Researcher: How can a small protein grip a surface where positively charged arginines lie among tyrosine rings and a methionine? That is the problem posed by this largely helical site on a YoeB family toxin, from a type II toxin-antitoxin system of Enterobacterales.

The target is: MYYNFDDSEQRTRYRQNKHIEVPQAAMRKYYEWRRLVRDYGHDPKTAAKSVSDANCEKLHGVTDTYSFRITQEHRVIFVKRGNNITVLSVGGHYVRQ

The starting minibinder is: SEELIKEALEEAKEEIFEPFPDDEKAVVKYSRQLLKFMGLSEKEINEVINILKKMVKEAKARR

In silico complex, binder last:
């Protein structure tokens, strides 16, 4: 295992039905990305490109935080510090035109 | 796919049976949410749920 990967908050939100509704195909892309990063140790930026042809973009004003699209309307937001990856959100509340 | 079903079953066994392993309603409810997180289709979810229900029945029969 190459990363200390933590998406437990998102799993808990699903368990409690407090999650953002995301189309099934997009969630499969998220889980494929998760498998590449968590289980195979792939770089999260490379994995995002592989799974959804998405570029990871560093978020302004937030330390070590990145975003990539799994669809036009939904994104994954995560923090990466060294070998530690924490998923902050799967799916988006905010959509800019 | 059959590999996704096997992976989903293993994840469900490890995360969903903790609170009430022989409570079929709880297993169904929490399994659906975990399987949605894993990106399974409704058909794939139903396949995993049916297996989990069978396992709950067998566990209750042993107690």
């Amino acid at each position: 295992m190459y990363y200390n990967f933590d998406d437990s908050e998102q799993r808990t939100r699903y368990r409690q039905n407090k999650h953002i509704e995301v189309p099934q195909a997009a969630m499969r892309k998220y889980y494929e990305w998760r498998r590449l990063v968590r289980d195979y140790g792939h770089d999260p930026k490379t994995a995002a490109k592989s799974v959804s042809d998405a570029n990871c973009e560093k978020l302004h004003g937030v330390t070590d935080t990145y975003s990539f699209r799994i669809t036009q309307e939904h994104r994954v937001i995560f923090v990466k510090r060294g070998n530690n990856i924490t998923v902050l959100s799967v799916g988006g509340h905010y959509v800019r035109q | 796919s059959e590999e996704l079903i096997k992976e989903a079953l293993e994840e469900a066994k490890e995360e969903i049976f903790e609170p009430f392993p022989d409570d079929e309603k709880a297993v169904v409810k929490y399994s659906r949410q975990l399987l949605k997180f894993m990106g399974l289709s409704e058909k794939e979810i139903n396949e995993v749920i049916n297996i989990l229900k069978k396992m709950v029945k067998e566990a209750k029969a042993r107690r």

Modeller: Every structure and binding effect discussed here is computed, and none is measured. Substitutions are always in the binder, and each trial starts from, and is compared with, the best design so far.

Researcher: The first trial is p.Leu4His + p.Glu11Gln + p.Leu34Tyr + p.Lys36Ile. What do the original residues touch?

Modeller: Binder Glu11 pairs with target Arg11 and hydrogen-bonds to target Tyr31, while Lys36 meets target Tyr14 and Glu21. Both leucines only graze the surface. The variant ranks far worse, with no reliable binding geometry. Losing salt bridges may contribute.

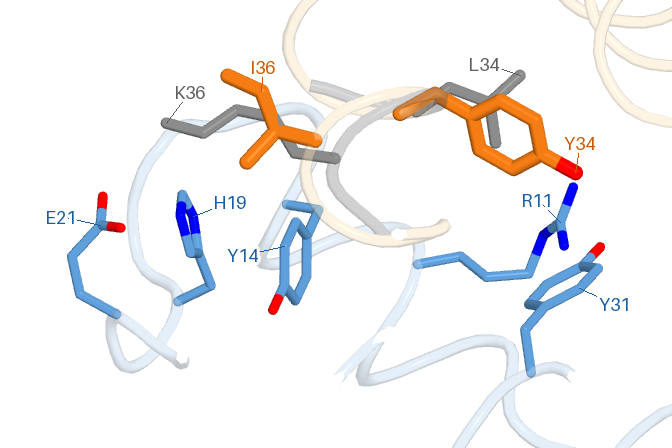
Substitutions p.Lys36Ile + p.Leu34Tyr are overlaid on the earlier pose near target Arg11, Tyr14 and Glu21, with old side chains gray, new ones orange and target residues blue. These views use one predicted model apiece and draw its polar contacts as dashes; the text counts only contacts that most of the models share.

Researcher: What about p.Glu15Ala + p.Gln33Glu + p.Met38Asn?

Modeller: Binder Glu15 pairs with target Arg11, Gln33 contacts target Tyr14, Arg15 and Asn17, and Met38 rests against target Tyr31. Predicted affinity is much lower, and the binder's placement becomes uncertain. Removing both a charge pair and a nonpolar contact could explain that.

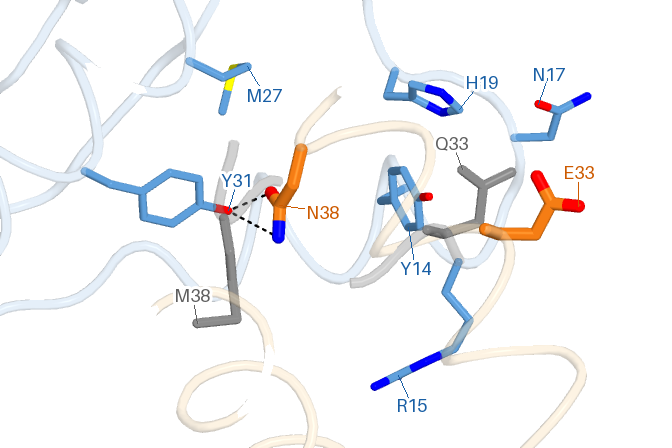
Substitutions p.Gln33Glu + p.Met38Asn appear with target Tyr14, Asn17 and Tyr31.

Researcher: And p.Glu11Ser + p.Phe37Lys + p.Leu40Phe + p.Glu44Val?

Modeller: Binder Phe37 nestles among target residues including Tyr14, Met27 and Tyr31. Glu11 and Glu44 pair with target Arg11 and Arg28 respectively, and Leu40 is peripheral. The set is predicted to be very harmful. No convincing complex forms, perhaps because lysine replaces a well-packed ring while acidic partners disappear.

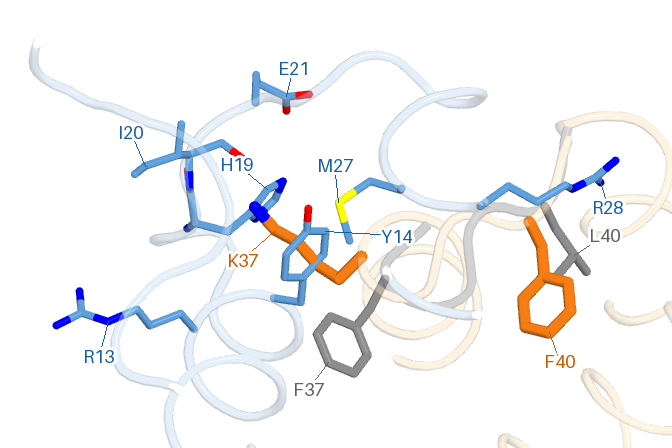
Substitutions p.Phe37Lys + p.Leu40Phe are overlaid on the earlier pose near target Tyr14, Met27 and Arg28.

Researcher: How does p.Ile5Val + p.Gln33Lys + p.Phe37Tyr fare?

Modeller: Binder Ile5 has no lasting contact, while Gln33 and Phe37, on the second helix, both lie against target Tyr14. The modelled interaction gets stronger, and all three substitutions are kept. Tyr37 packs against target Tyr14, His19 and Met27 and hydrogen-bonds to target Gln10, whereas Lys33 makes little contact. The added hydroxyl plausibly helps, though this trial does not isolate it.

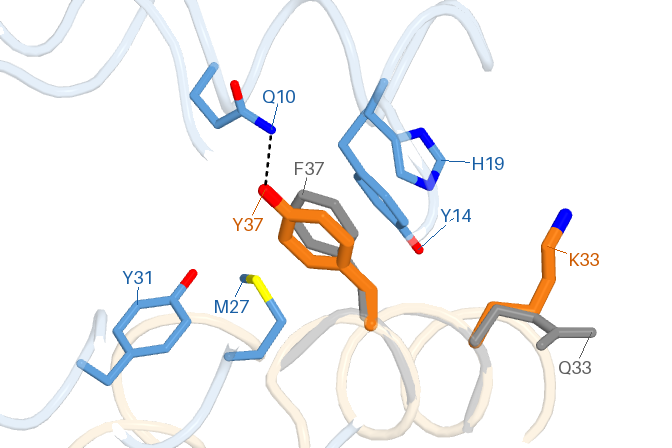
Substitutions p.Phe37Tyr + p.Gln33Lys appear near target Gln10, Tyr14 and Met27, with the old binder overlaid on the new pose.

Researcher: What happens with p.Glu15Gln + p.Tyr37Phe + p.Leu40Ala?

Modeller: Binder Glu15 now pairs with target Arg11 and Arg15, Tyr37 bonds to target Gln10, and Leu40 skims target Gln24 and Arg28. This is predicted to weaken binding greatly, leaving no dependable pose. The missing charge and hydroxyl are both suspects.

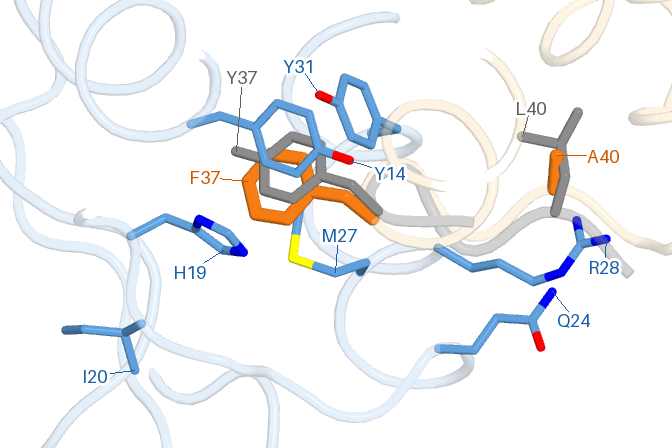
Substitutions p.Tyr37Phe + p.Leu40Ala appear with target Tyr14, Gln24 and Arg28.

Researcher: And p.Lys33Arg alone?

Modeller: Binder Lys33 only brushes target Tyr14. The substitution is predicted to be harmless but no improvement, and it is not kept. Arg33 packs against that tyrosine and hydrogen-bonds to it, including its backbone, so extra contacts need not improve a design.

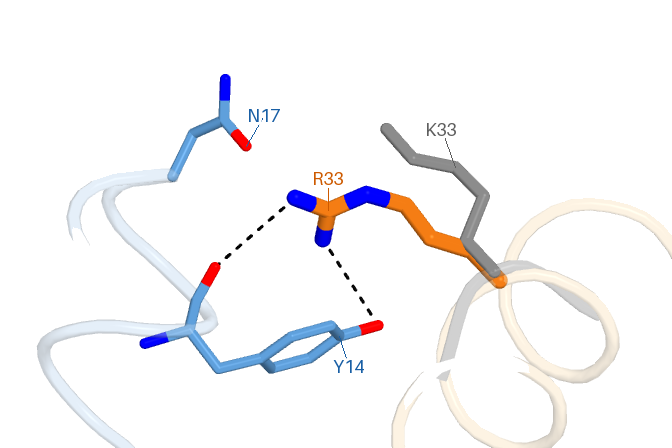
Substitution p.Lys33Arg appears with target Tyr14 and Asn17.

Researcher: What does p.Met38Tyr do?

Modeller: Binder Met38 lies against target Tyr31. With tyrosine there, the design ranks far worse and has no trustworthy placement. This spot probably accommodates a flexible chain more easily than a rigid, bulky ring.

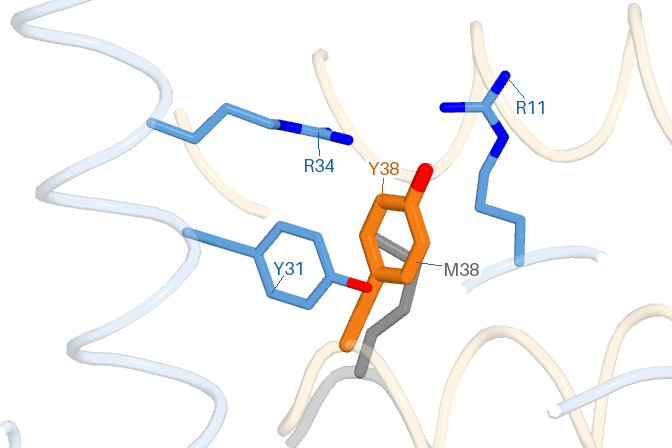
Substitution p.Met38Tyr appears with target Arg11, Tyr31 and Arg34.

Researcher: How about p.Glu3Asp + p.Glu7Met + p.Glu15Ile + p.Pro19Lys?

Modeller: Binder Glu3 pairs with target Arg35, and Glu15 with target Arg11 and Arg15. Glu7 pairs with target Arg34, Arg35 and Arg38 but sits near the negative target Asp39. Pro19 has no steady partner. Predicted affinity is higher, making this the best design so far.

Met7 now lies across target Tyr31, Arg34 and Arg35, and Ile15 against target Arg11 and Arg15. Asp3 keeps the salt bridge, while Lys19 approaches the like-charged target Arg15. Arginine offers a hydrocarbon stem as well as a charge, so nonpolar packing and relief of the acid repulsion may outweigh the lost charge pairs.

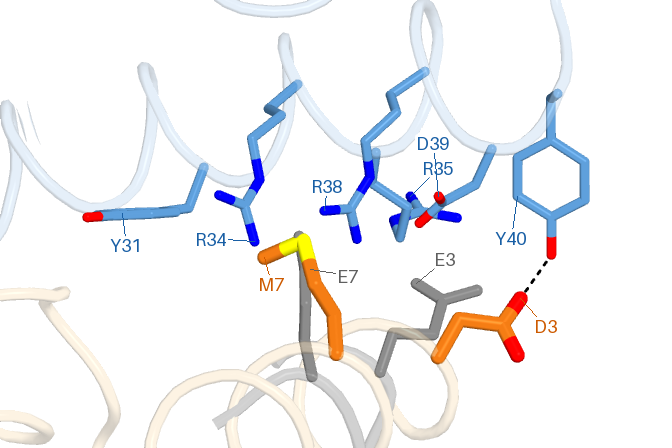
Substitutions p.Glu7Met + p.Glu3Asp appear with target Tyr31, Arg35, Asp39 and Tyr40.

Researcher: What of p.Ser41Thr?

Modeller: Binder Ser41, in a loop, scarcely reaches target Arg28. Predicted affinity is essentially unchanged, so serine stays. Threonine makes the same marginal contact.

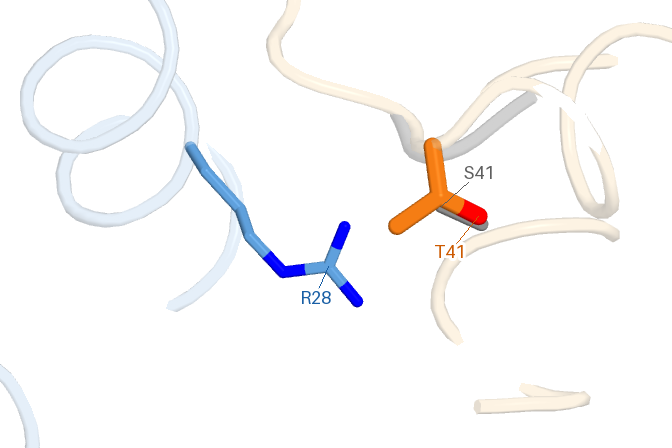
Substitution p.Ser41Thr appears with target Arg28.

Researcher: And p.Lys6Glu + p.Ile16Val + p.Ser41Thr?

Modeller: Binder Lys6 and Ile16 lack stable contacts, and Ser41 remains at the edge of target Arg28. The combination is predicted to be helpful and is carried forward. Glu6 forms a salt bridge with target Arg35. Since Thr41 alone makes no difference, the charge reversal is the likeliest cause, although Val16 could act indirectly.

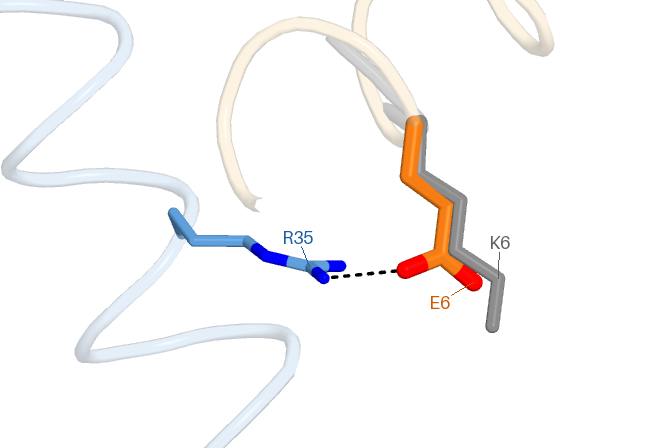
Substitution p.Lys6Glu appears with target Arg35.

Researcher: What follows from p.Ala8Gly?

Modeller: Binder Ala8, in the first helix, has no regular contact with the target. The variant ranks better and is kept. Gly8 has no partner either, but binder Glu2 takes over from Asp3 in the salt bridge to target Arg35 and the hydrogen bond to target Tyr40. Glycine may let the chain's beginning shift, but local contacts do not explain the gain.

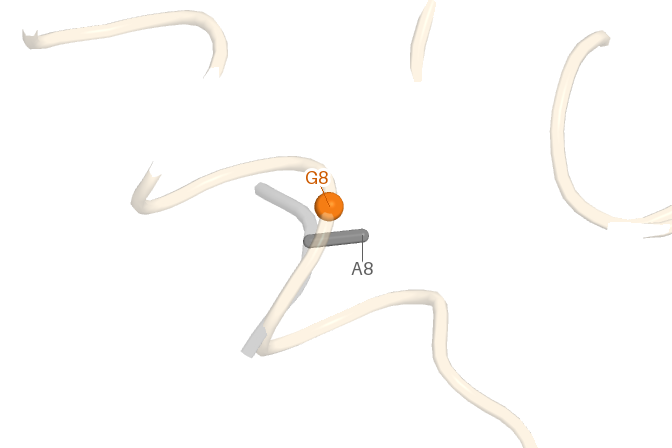
Substitution p.Ala8Gly is shown, with no target residue near enough to draw.

Researcher: How does p.Tyr37Glu compare?

Modeller: Binder Tyr37 bonds to target Gln10 and fits against target Tyr14, His19 and Met27. The modelled interaction gets much weaker. Glu37 manages only a hydrogen bond to target Tyr14, suggesting that an acid cannot replace the ring's packing, even on this arginine-rich target.

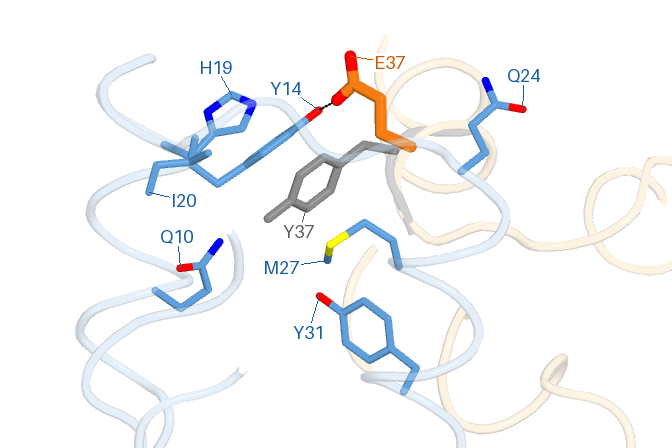
Substitution p.Tyr37Glu appears with target Gln10, Tyr14, His19 and Met27.

Researcher: What about p.Asp3Glu + p.Met7Glu + p.Tyr37Phe + p.Thr41Ser?

Modeller: Binder Asp3 has a backbone hydrogen bond with target Arg35, Met7 covers target Tyr31, Arg34 and Arg35, Tyr37 bonds to target Gln10, and Thr41 is marginal. Restoring these starting residues is predicted to weaken binding sharply. Glu3 and Glu7 regain salt bridges, but Glu2 loses its own, Glu7 again neighbours target Asp39, and Phe37 packs without the hydrogen bond. That supports a role for Met7 and Tyr37 without separating them.

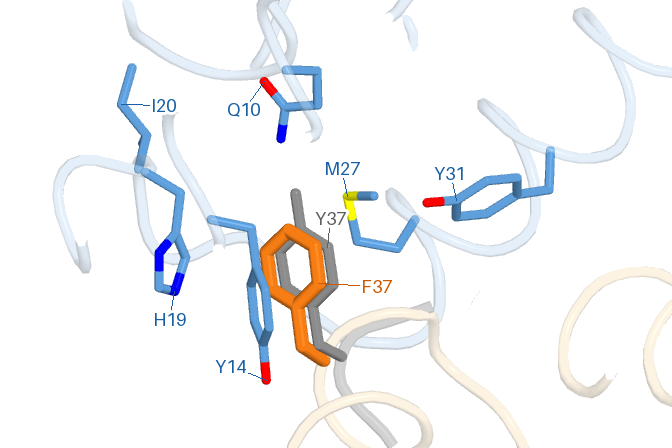
Substitution p.Tyr37Phe appears with target Gln10, Tyr14, His19 and Met27.

Researcher: And p.Glu2Lys + p.Leu4Met + p.Glu10Asp + p.Leu34Phe?

Modeller: Binder Glu2 engages target Arg35 and Tyr40, and Glu10 pairs with target Arg38. Leu4 and Leu34 lean on target Arg28 and Tyr14 respectively. Predicted affinity is lower. Met4 and Phe34 preserve the packing, but Lys2 and Asp10 lose their partners, probably through reversed charge and shorter reach.

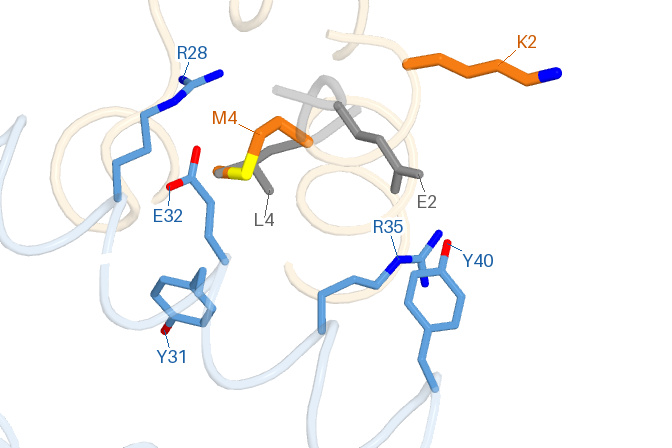
Substitutions p.Leu4Met + p.Glu2Lys appear with target Arg28, Arg35 and Tyr40.

Researcher: What happens with p.Asp3Glu + p.Glu14Tyr + p.Tyr30Leu + p.Met38Ile?

Modeller: Binder Asp3 bonds to target Arg35, Glu14 pairs with target Arg11, and binder Tyr30 grazes target Tyr14. Met38 touches target Tyr31 and shares a backbone hydrogen bond with target Arg28. The variant ranks far worse. Ile38 keeps both contacts, while binder Tyr14 contacts target Arg11 and Arg15 without a salt bridge, and Glu2 loses its pairing. Other contacts appear, so the size of the drop is not clearly explained.

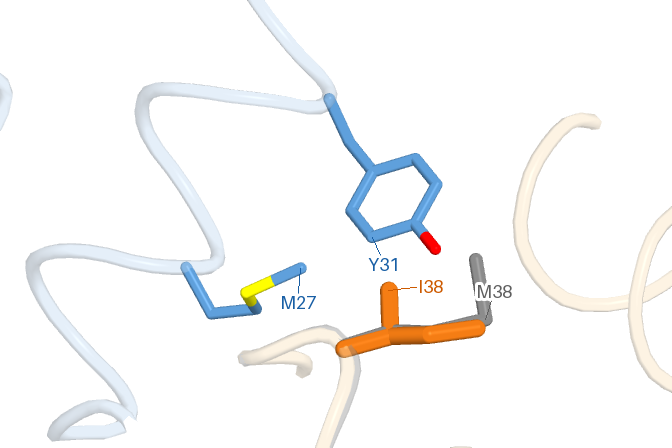
Substitution p.Met38Ile appears with target Met27 and Tyr31.

Researcher: How about p.Glu2Lys + p.Met38Asn + p.Gly39Ser?

Modeller: Binder Glu2 holds target Arg35 and Tyr40, Met38 meets target Tyr31, and both Met38 and Gly39 make backbone hydrogen bonds to target Arg28. These substitutions are predicted to be very harmful, and no credible pose remains. Besides reversing a charge, they may disturb the turn after the second helix.

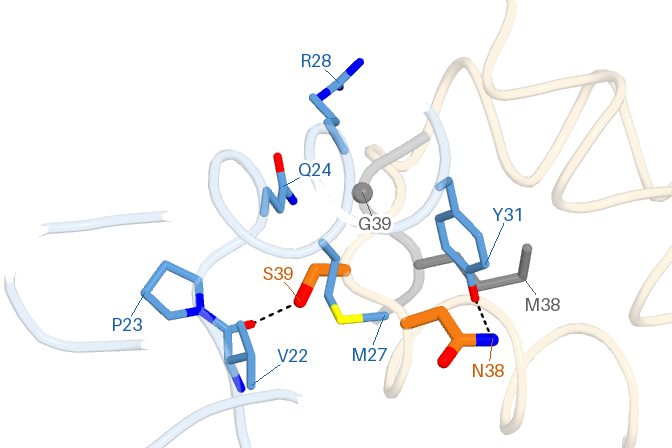
Substitutions p.Met38Asn + p.Gly39Ser appear with target Gln24, Arg28 and Tyr31.

Researcher: And p.Met7Val + p.Lys33Phe + p.Gly39Arg?

Modeller: Binder Met7 spans target Tyr31, Arg34 and Arg35, Lys33 skims target Tyr14, and Gly39 bonds to target Arg28. Predicted affinity is far lower, with the binder's position unresolved. Valine may be too short, and Arg39 may crowd or repel target Arg28.

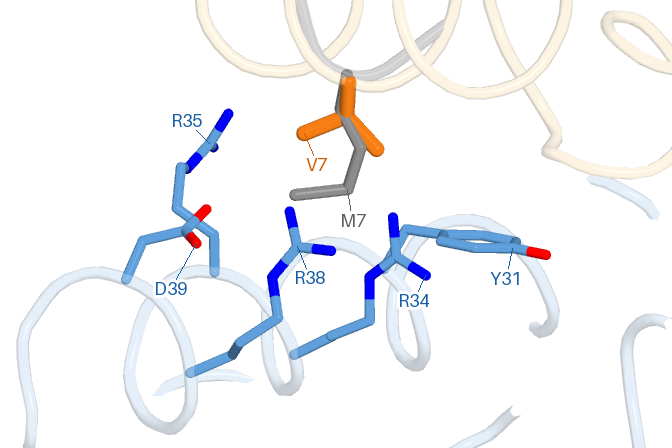
Substitution p.Met7Val is overlaid on the earlier pose near target Tyr31, Arg34 and Arg35.

Researcher: Which design is best overall?

Modeller: The one carrying p.Glu3Asp + p.Ile5Val + p.Lys6Glu + p.Glu7Met + p.Ala8Gly + p.Glu15Ile + p.Ile16Val + p.Pro19Lys + p.Gln33Lys + p.Phe37Tyr + p.Ser41Thr. It ranks far better than the start, and its interface is predicted with confidence.

Its sequence is: SEDLVEMGLEEAKEIVFEKFPDDEKAVVKYSRKLLKYMGLTEKEINEVINILKKMVKEAKARR

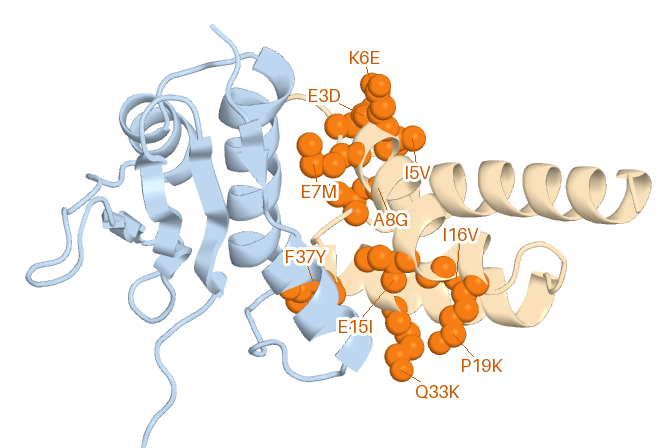
The final complex shows the target in pale blue and the binder in pale orange, with side chains that differ from the start as orange spheres.

Researcher: What does this target want from a binder?

Modeller: The predictions favor tyrosine at binder position 37, with its ring against target Tyr14, His19 and Met27 and a hydrogen bond to target Gln10. Beside it, they favor a flexible Met38 on target Tyr31 and a small Gly39, both with backbone bonds to target Arg28. Nonpolar Leu4, Met7, Ile15 and Leu34 cover the target's arginines and tyrosines. Binder glutamates supply the charge pairs: Glu2 with target Arg35, Glu10 with target Arg38, Glu11 and Glu14 with target Arg11, and Glu44 with target Arg28.

Single substitutions argue against glutamate at binder position 37 and tyrosine at 38. Less directly, combined trials argue against lysine at 2, losing the hydroxyl at 37, enlarging Gly39, and placing an acid at 7, close to target Asp39.